An isoleucine near the end of the target, a bacterial DUF5615 domain-containing protein, offered a binder both a hydrophobic side chain to cover and a strand backbone to pair with. Beside it lay a helical surface of aliphatic and acidic residues.

Target sequence: MIRFLVDAHLPFRLVRLLRERGYDALHTSELPRGNATKDSEINALSLREKRVVVSKDADFIQSLILRGEPYKLLLVSTGNISNQVLEALFLEQLDVLCELLNTYRYVELGRAEIVAHL

Starting nanobody (VHH) sequence: QVQLQESGGGLVQPGGSLRLSCAASGFTVSKAMMSWVRQAPGEGREWVSSIRANSGFRFYAKSVKGRFTIARDNVKNTLYLLMDSLKSDDTAVYYCAKGDGLLIPAYDSWGQGTQVTVSS

Structure prediction before any mutation:
């Protein structure tokens, strides 16, 4: 079963919704340094615990390609939409996102399409 | 009885365009997860694109993103793959598939395939 690490720029409610569906999910705000948690720390936790990093930050793409970290990346590239719309979209596509993340290390969630990389 | 029939393949030069069709019978195309898969010579099958049942949410492999468009016509009960900016490494047999998920293990029906050849 896929495990998640949700970046601080994404809503904490998303983590609660994932937990309600039985997923092991963490939000970076729950880590010892909370909002001050560095990307290197996120990457290390992701590799150590085999957690898919869920983030809007495209900087994770380069570290994945060049250094193989994080463990896997789910990039949220939906643009400026409400948290409610994002949460609904994520949950609607969750089954397919997990199917893809079993095969691909980098998956991109957009408003109207999903792209599987790597 | 579910049947899928692909057409529209052919020989095209690099940079060219093709539209593949998959005529479906025995089920409603908009009520199924529909996918395109390709197999290049000497290669395994590669997932290309899917369209989600009902909502029509679309999924693409990176290798085709921005060049290929999956679409369906519910009146004709037909799935399409619109291919632009074709490259030599797009050369493959393209299959239409139906299933409960978007990746190959989830498919329950396949078409016969249509050959696409991109060559100068």
């Amino acid at each position: 079963m896929i495990r998640f690490l949700v970046d601080a720029h994404l809503p904490f409610r998303l983590v609660r919704l994932l937990r309600e569906r039985g997923y092991d999910a963490l939000h970076t705000s729950e880590l010892p340094r909370g909002n001050a948690t560095k990307d290197s720390e996120i990457n290390a936790l992701s590799l150590r615990e085999k957690r898919v990093v869920v983030s809007k930050d495209a900087d994770f793409i380069q570290s994945l390609i060049l250094r193989g970290e994080p463990y896997k990346l789910l990039l949220v590239s939906t643009g400026n939409i409400s948290n409610q719309v994002l949460e609904a979209l994520f949950l609607e596509q969750l089954d397919v996102l997990c199917e893809l993340l079993n095969t691909y290390r980098y998956v991109e969630l957009g408003r109207a399409e999903i792209v599987a990389h790597l | 009885q579910v049947q899928l029939q692909e057409s529209g393949g052919g020989l095209v030069q690099p940079g060219g365009s093709l539209r593949l069709s998959c005529a479906a019978s025995g089920f409603t195309v908009s009520k199924a997860m529909m996918s395109w898969v390709r197999q290049a010579p000497g290669e395994g099958r590669e997932w290309v694109s899917s369209i989600r049942a009902n909502s029509g949410f679309r999924f693409y492999a990176k290798s085709v993103k921005g060049r290929f468009t999956i679409a369906r016509d519910n009146v004709k009960n037909t799935l399409y793959l619109l291919m632009d900016s074709l490259k030599s490494d797009d050369t493959a047999v393209y299959y239409c598939a139906k299933g409960d998920g978007l990746l190959i293990p989830a498919y329950d029906s396949w078409g016969q395939g249509t050959q696409v050849t991109v060559s100068s």

That isoleucine was I114, with residues numbered sequentially along each chain rather than by an antibody scheme. The binder's CDR2 and adjoining framework ran along its strand, while CDR2 and CDR3 side chains met the helix. All structures and binding changes described here were computational predictions, not measurements.

## Step 1: L103R

The CDR3 mutation L103R made the modelled interaction far weaker. Leucine had rested against target E99 and L100, with a backbone hydrogen bond to E99. Arginine yielded no reliable pose, so its contacts were unknown, but a long, charged side chain was probably a poor cover for L100.

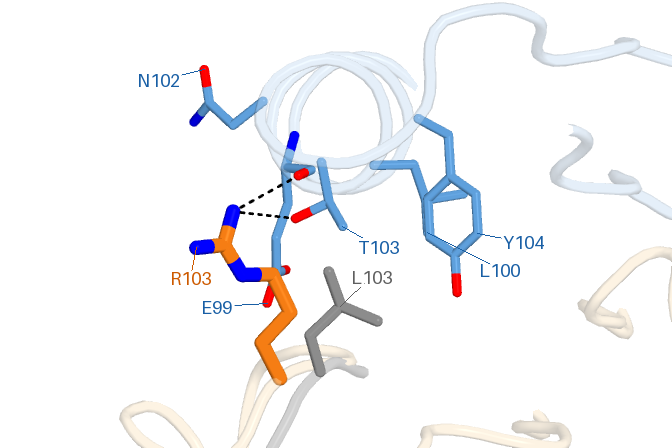
Binder L103R near target E99, L100, T103 and Y104, with the old side chain gray, the new one orange and target residues blue. These views use one predicted model apiece and draw its polar contacts as dashes; a bond that most other predictions lack is treated as absent in the text.

## Step 2: L102W

With L102W, also in CDR3, the modelled interaction weakened. Leucine had packed against V96 and L100 of the target helix and hydrogen-bonded through its backbone to E99. Tryptophan only leaned on E99, and binder W47 lost target A116. The large ring apparently could not settle where leucine had, and new packing by binder R52 and L103 did not compensate.

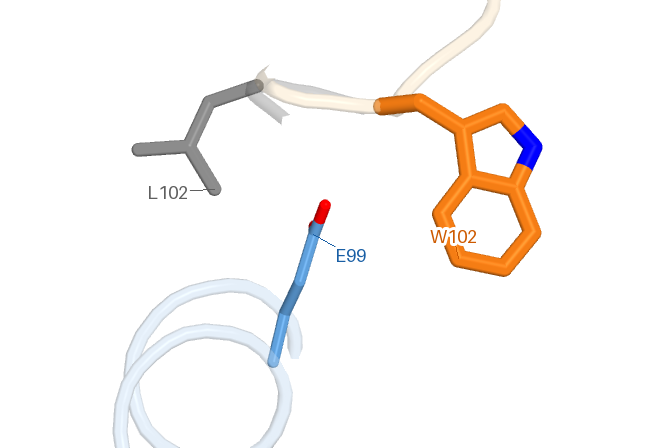
L102W beside target E99, with the old binder laid onto the new pose.

## Step 3: F57L

A much weaker modelled interaction followed F57L in CDR2. Phenylalanine had spanned the site, from target L89 and Q93 in the helix to the stretch from R111 to I114. The leucine variant could not be placed with confidence, suggesting that bridging these surfaces took a broad, flat ring.

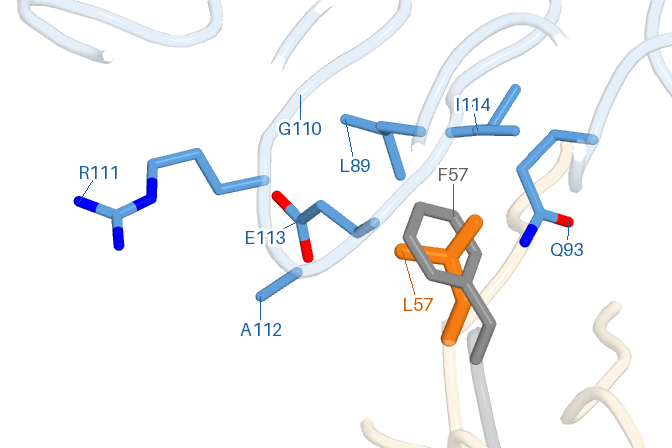
F57L among target L89, Q93 and G110 through I114.

## Step 4: F59I

The CDR2 mutation F59I left the modelled interaction about the same and was not kept. Isoleucine touched target V96 and I114 just as phenylalanine had, and binder R52 gained contact with V96. Hydrophobic coverage seemed to matter more here than aromatic character.

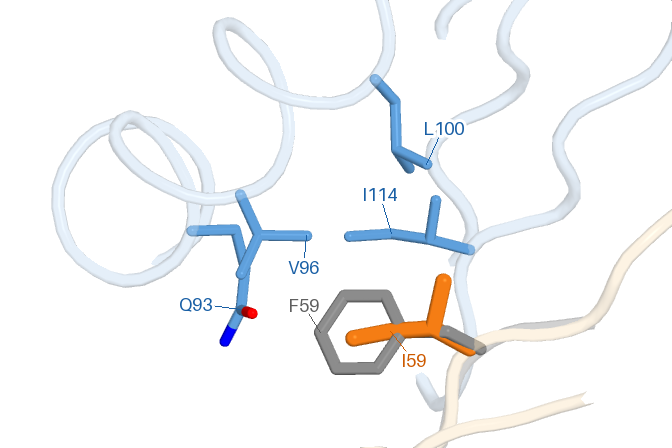
F59I with target Q93, V96, L100 and I114.

## Step 5: L103P

L103P in CDR3 weakened the modelled interaction. Proline still touched target L100 but gave up both the packing and the backbone hydrogen bond with E99. Its neighbour, binder L102, also lost its bond to E99 and its contact with L100. Proline has no amide hydrogen to donate, and its rigid ring may have distorted the loop as well.

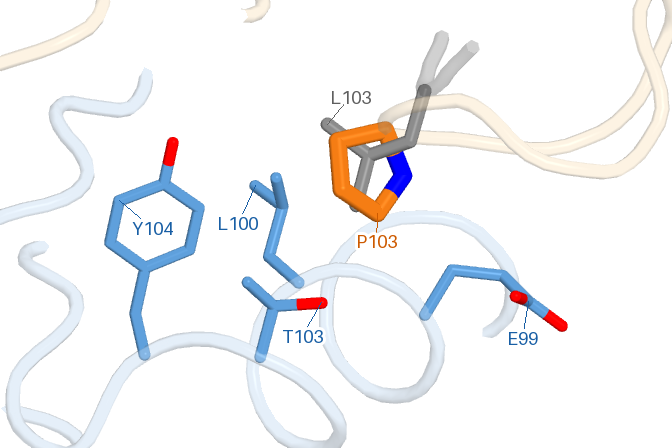
L103P near target E99, L100, T103 and Y104.

## Step 6: R58K

The modelled interaction grew stronger with R58K in CDR2, and this variant became the running best. Lysine preserved both the positive charge and the main-chain hydrogen bond to the backbone of target I114. The unchanged contacts did not explain the gain.

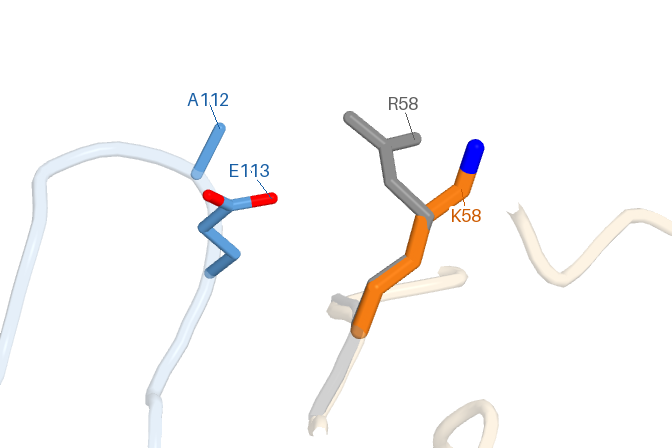
R58K alongside target A112 and E113.

## Step 7: M33L

M33L, in CDR1, gave a weaker modelled interaction than the running best, which now carried K58. Methionine had grazed target V96, whereas leucine made no consistent contact. The shorter, branched side chain may have lacked reach, though so marginal a contact was thin evidence.

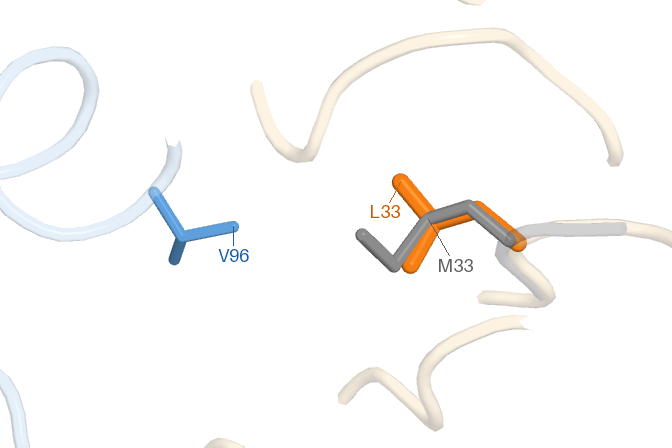
M33L near target V96.

## Step 8: L103Y

The CDR3 mutation L103Y sharply weakened the modelled interaction. Tyrosine retained the backbone hydrogen bond to target E99 but lost leucine's packing against E99 and L100, and binder W47 parted from target Y104. New contacts from binder R52 to target Q93 and from binder K58 to target A112 did not make up the difference. As with arginine and proline, the likely problem was a poor match to a surface that suited leucine.

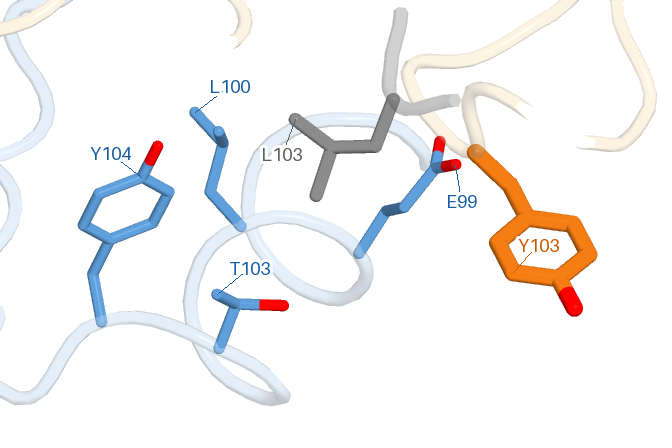
L103Y with target E99, L100, T103 and Y104.

## Step 9: F59W

After F59W in CDR2, the modelled interaction was far weaker. Phenylalanine had lain against target V96 and I114, but tryptophan produced no dependable pose. Since isoleucine had been tolerated, the space between helix and strand probably accepted a moderate hydrophobic group but not a double ring.

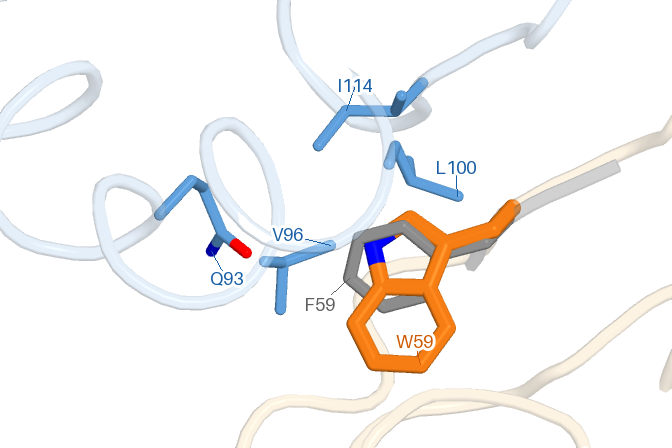
F59W among target Q93, V96, L100 and I114.

## Step 10: N54A

The modelled interaction held roughly steady with N54A in CDR2, and the running best stayed as it was. Neither asparagine nor alanine made lasting contact with the target, so removing the amide presumably took little from the interface.

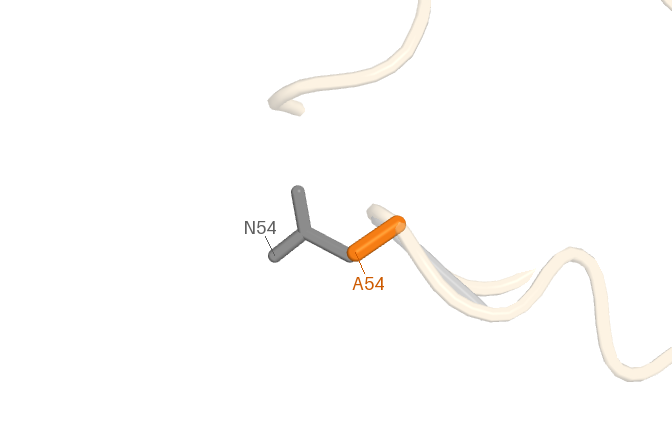
N54A, with no target residue close enough to be drawn.

## Step 11: R52N

R52N in CDR2 greatly weakened the modelled interaction. Arginine had formed a hydrogen bond to target Q93 and a salt bridge with D95, while the asparagine variant had no trustworthy pose. A neutral amide could not supply that salt bridge and was probably too short to reach the helix.

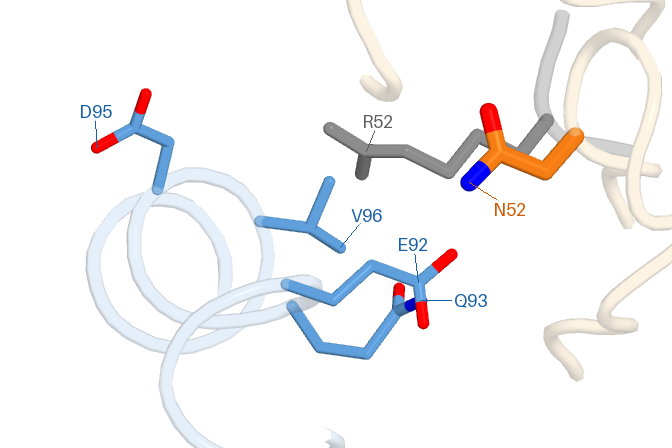
R52N with target E92, Q93, D95 and V96.

## Step 12: F57L

Repeated on the running best containing K58, F57L again left the modelled interaction far weaker. Where phenylalanine had joined target L89 and Q93 to the segment ending at I114, leucine once more gave no reliable placement. The mutation next door had evidently not relieved the dependence on the ring.

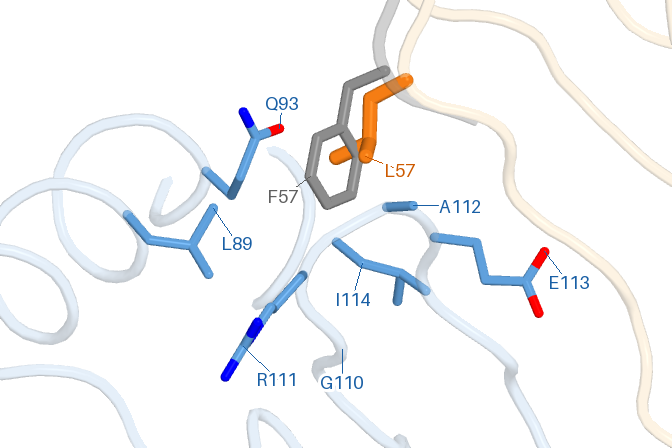
F57L with target L89, Q93 and G110 through I114.

## Step 13: R52H

The modelled interaction became much weaker with R52H in CDR2. No convincing pose emerged to replace arginine's bonds to target Q93 and D95. Histidine is shorter and mostly uncharged at neutral pH, so this result, like that for asparagine, pointed to a need for reach, positive charge or both.

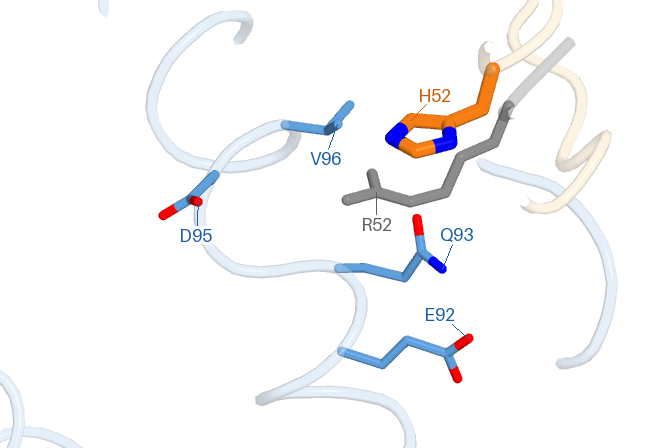
R52H near target E92, Q93, D95 and V96.

## Step 14: L102H

L102H in CDR3 led to a weaker modelled interaction. Histidine lay against target E99, without leucine's backbone bond to that residue or its packing on V96 and L100, although binder L103 picked up V96. The resemblance to tryptophan suggested that even a small ring, here a polar one, fitted this hydrophobic patch poorly.

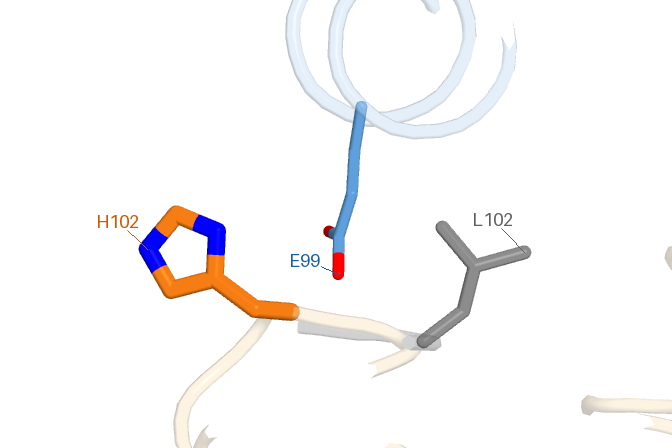
L102H beside target E99, with the old binder superimposed on the new pose.

## Step 15: G56N

G56N in CDR2 strengthened the modelled interaction and joined R58K in the running best. Glycine had made no stable contact, and asparagine only brushed target A112. Nearby, however, binder K58 gained a backbone-to-backbone hydrogen bond with A112, while binder R52 packed against target Q93 and bonded to the backbone of E92. The benefit may have been indirect, with a less flexible residue settling the loop against the target.

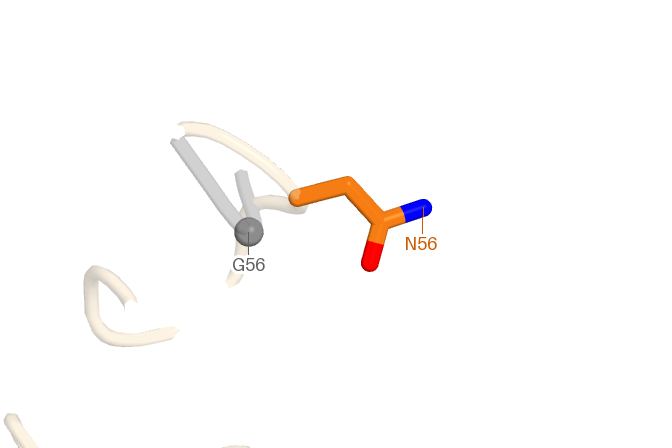
G56N, with no target residue near enough to be shown.

## Step 16: L102V

A stronger modelled interaction came with L102V in CDR3, which was carried forward. Valine kept leucine's packing against target V96 and L100 and the backbone bond to E99, while binder R52 lost its bond to target E92. The compact side chain may have fitted with less strain, but the contacts alone did not account for the improvement.

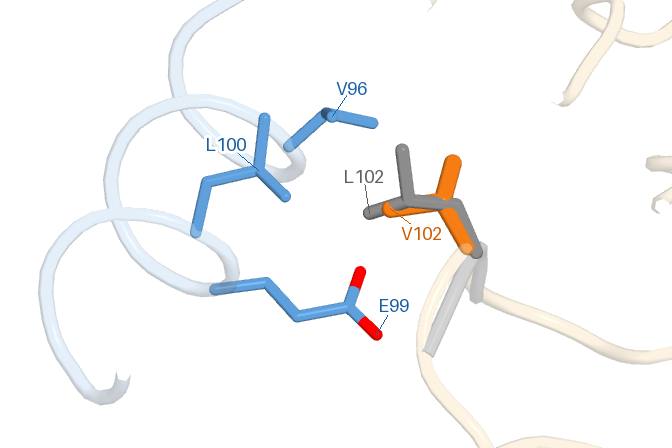
L102V with target V96, E99 and L100.

## Step 17: V102Y

With V102Y at the same position, the modelled interaction was far weaker. Tyrosine rested on target E99 but lost the backbone bond to it and the packing on V96 and L100. Binder P105 gained contact with E99, and binder W47 lost target A116. Like tryptophan and histidine, tyrosine seemed unable to occupy a spot suited to aliphatic side chains.

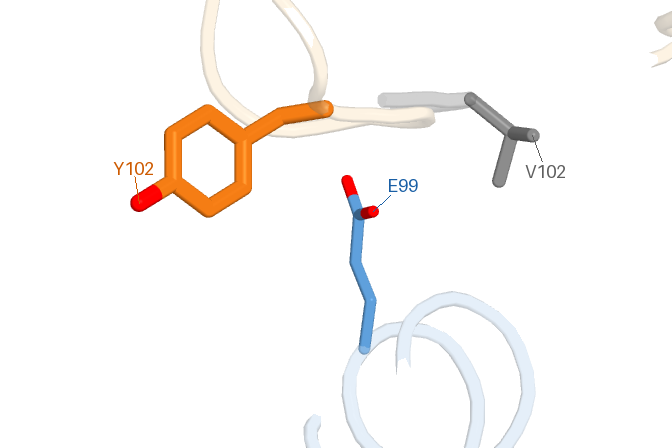
V102Y beside target E99, with the old binder overlaid on the new pose.

## Step 18: G101K

G101K in CDR3 weakened the modelled interaction. Glycine had only skimmed target E99, whereas lysine packed against it, as binder V102 now did too. Added contact and complementary charge left the loss unexplained, although the loop may have depended on glycine's backbone freedom.

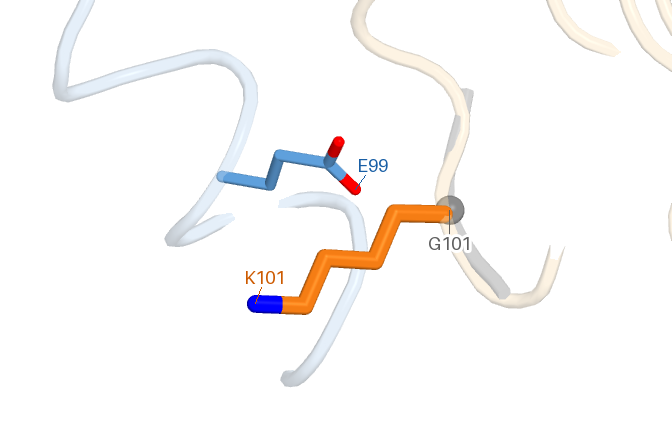
G101K next to target E99.

## The resulting design

The best design overall carried R58K, G56N and L102V. Its modelled interaction was far stronger than that of the starting nanobody, and its interface was predicted with confidence.

Final sequence: QVQLQESGGGLVQPGGSLRLSCAASGFTVSKAMMSWVRQAPGEGREWVSSIRANSNFKFYAKSVKGRFTIARDNVKNTLYLLMDSLKSDDTAVYYCAKGDGVLIPAYDSWGQGTQVTVSS

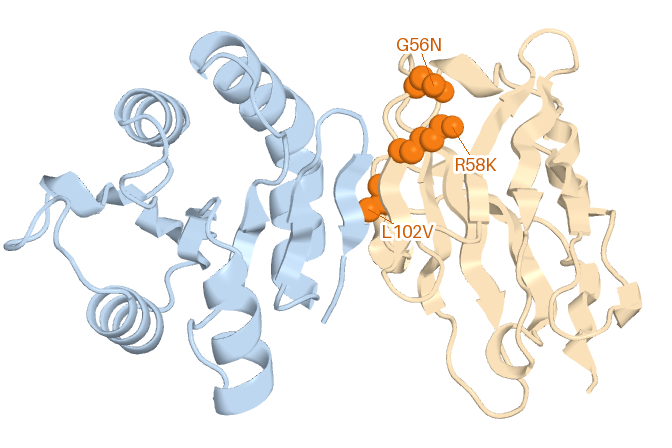
The whole final complex, with the target pale blue, the binder pale orange and the side chains changed by G56N, R58K and L102V as orange spheres.

Along the target strand, the predictions favored backbone pairing, with binder K58, Y60 and K62 bonding along target A112, I114 and A116. In the framework, K65 added a salt bridge to target E113 and W47 covered target L100, Y104 and A116, though neither was varied. In CDR2, the predictions favored a long, positive arginine at 52 for target Q93 and D95, a phenylalanine ring at 57 to span helix and strand, and a moderate hydrophobic side chain at 59. Asparagine at 56 and lysine at 58 were preferred for less direct reasons.

Against target V96, E99 and L100, the predictions favored aliphatic CDR3 residues whose backbones could bond to E99: valine ahead of leucine at binder position 102, and leucine at 103. They argued against rings at 102; arginine, proline or tyrosine at 103; tryptophan at 59; leucine at 33 or 57; shorter, neutral residues at 52; and lysine in place of glycine at 101.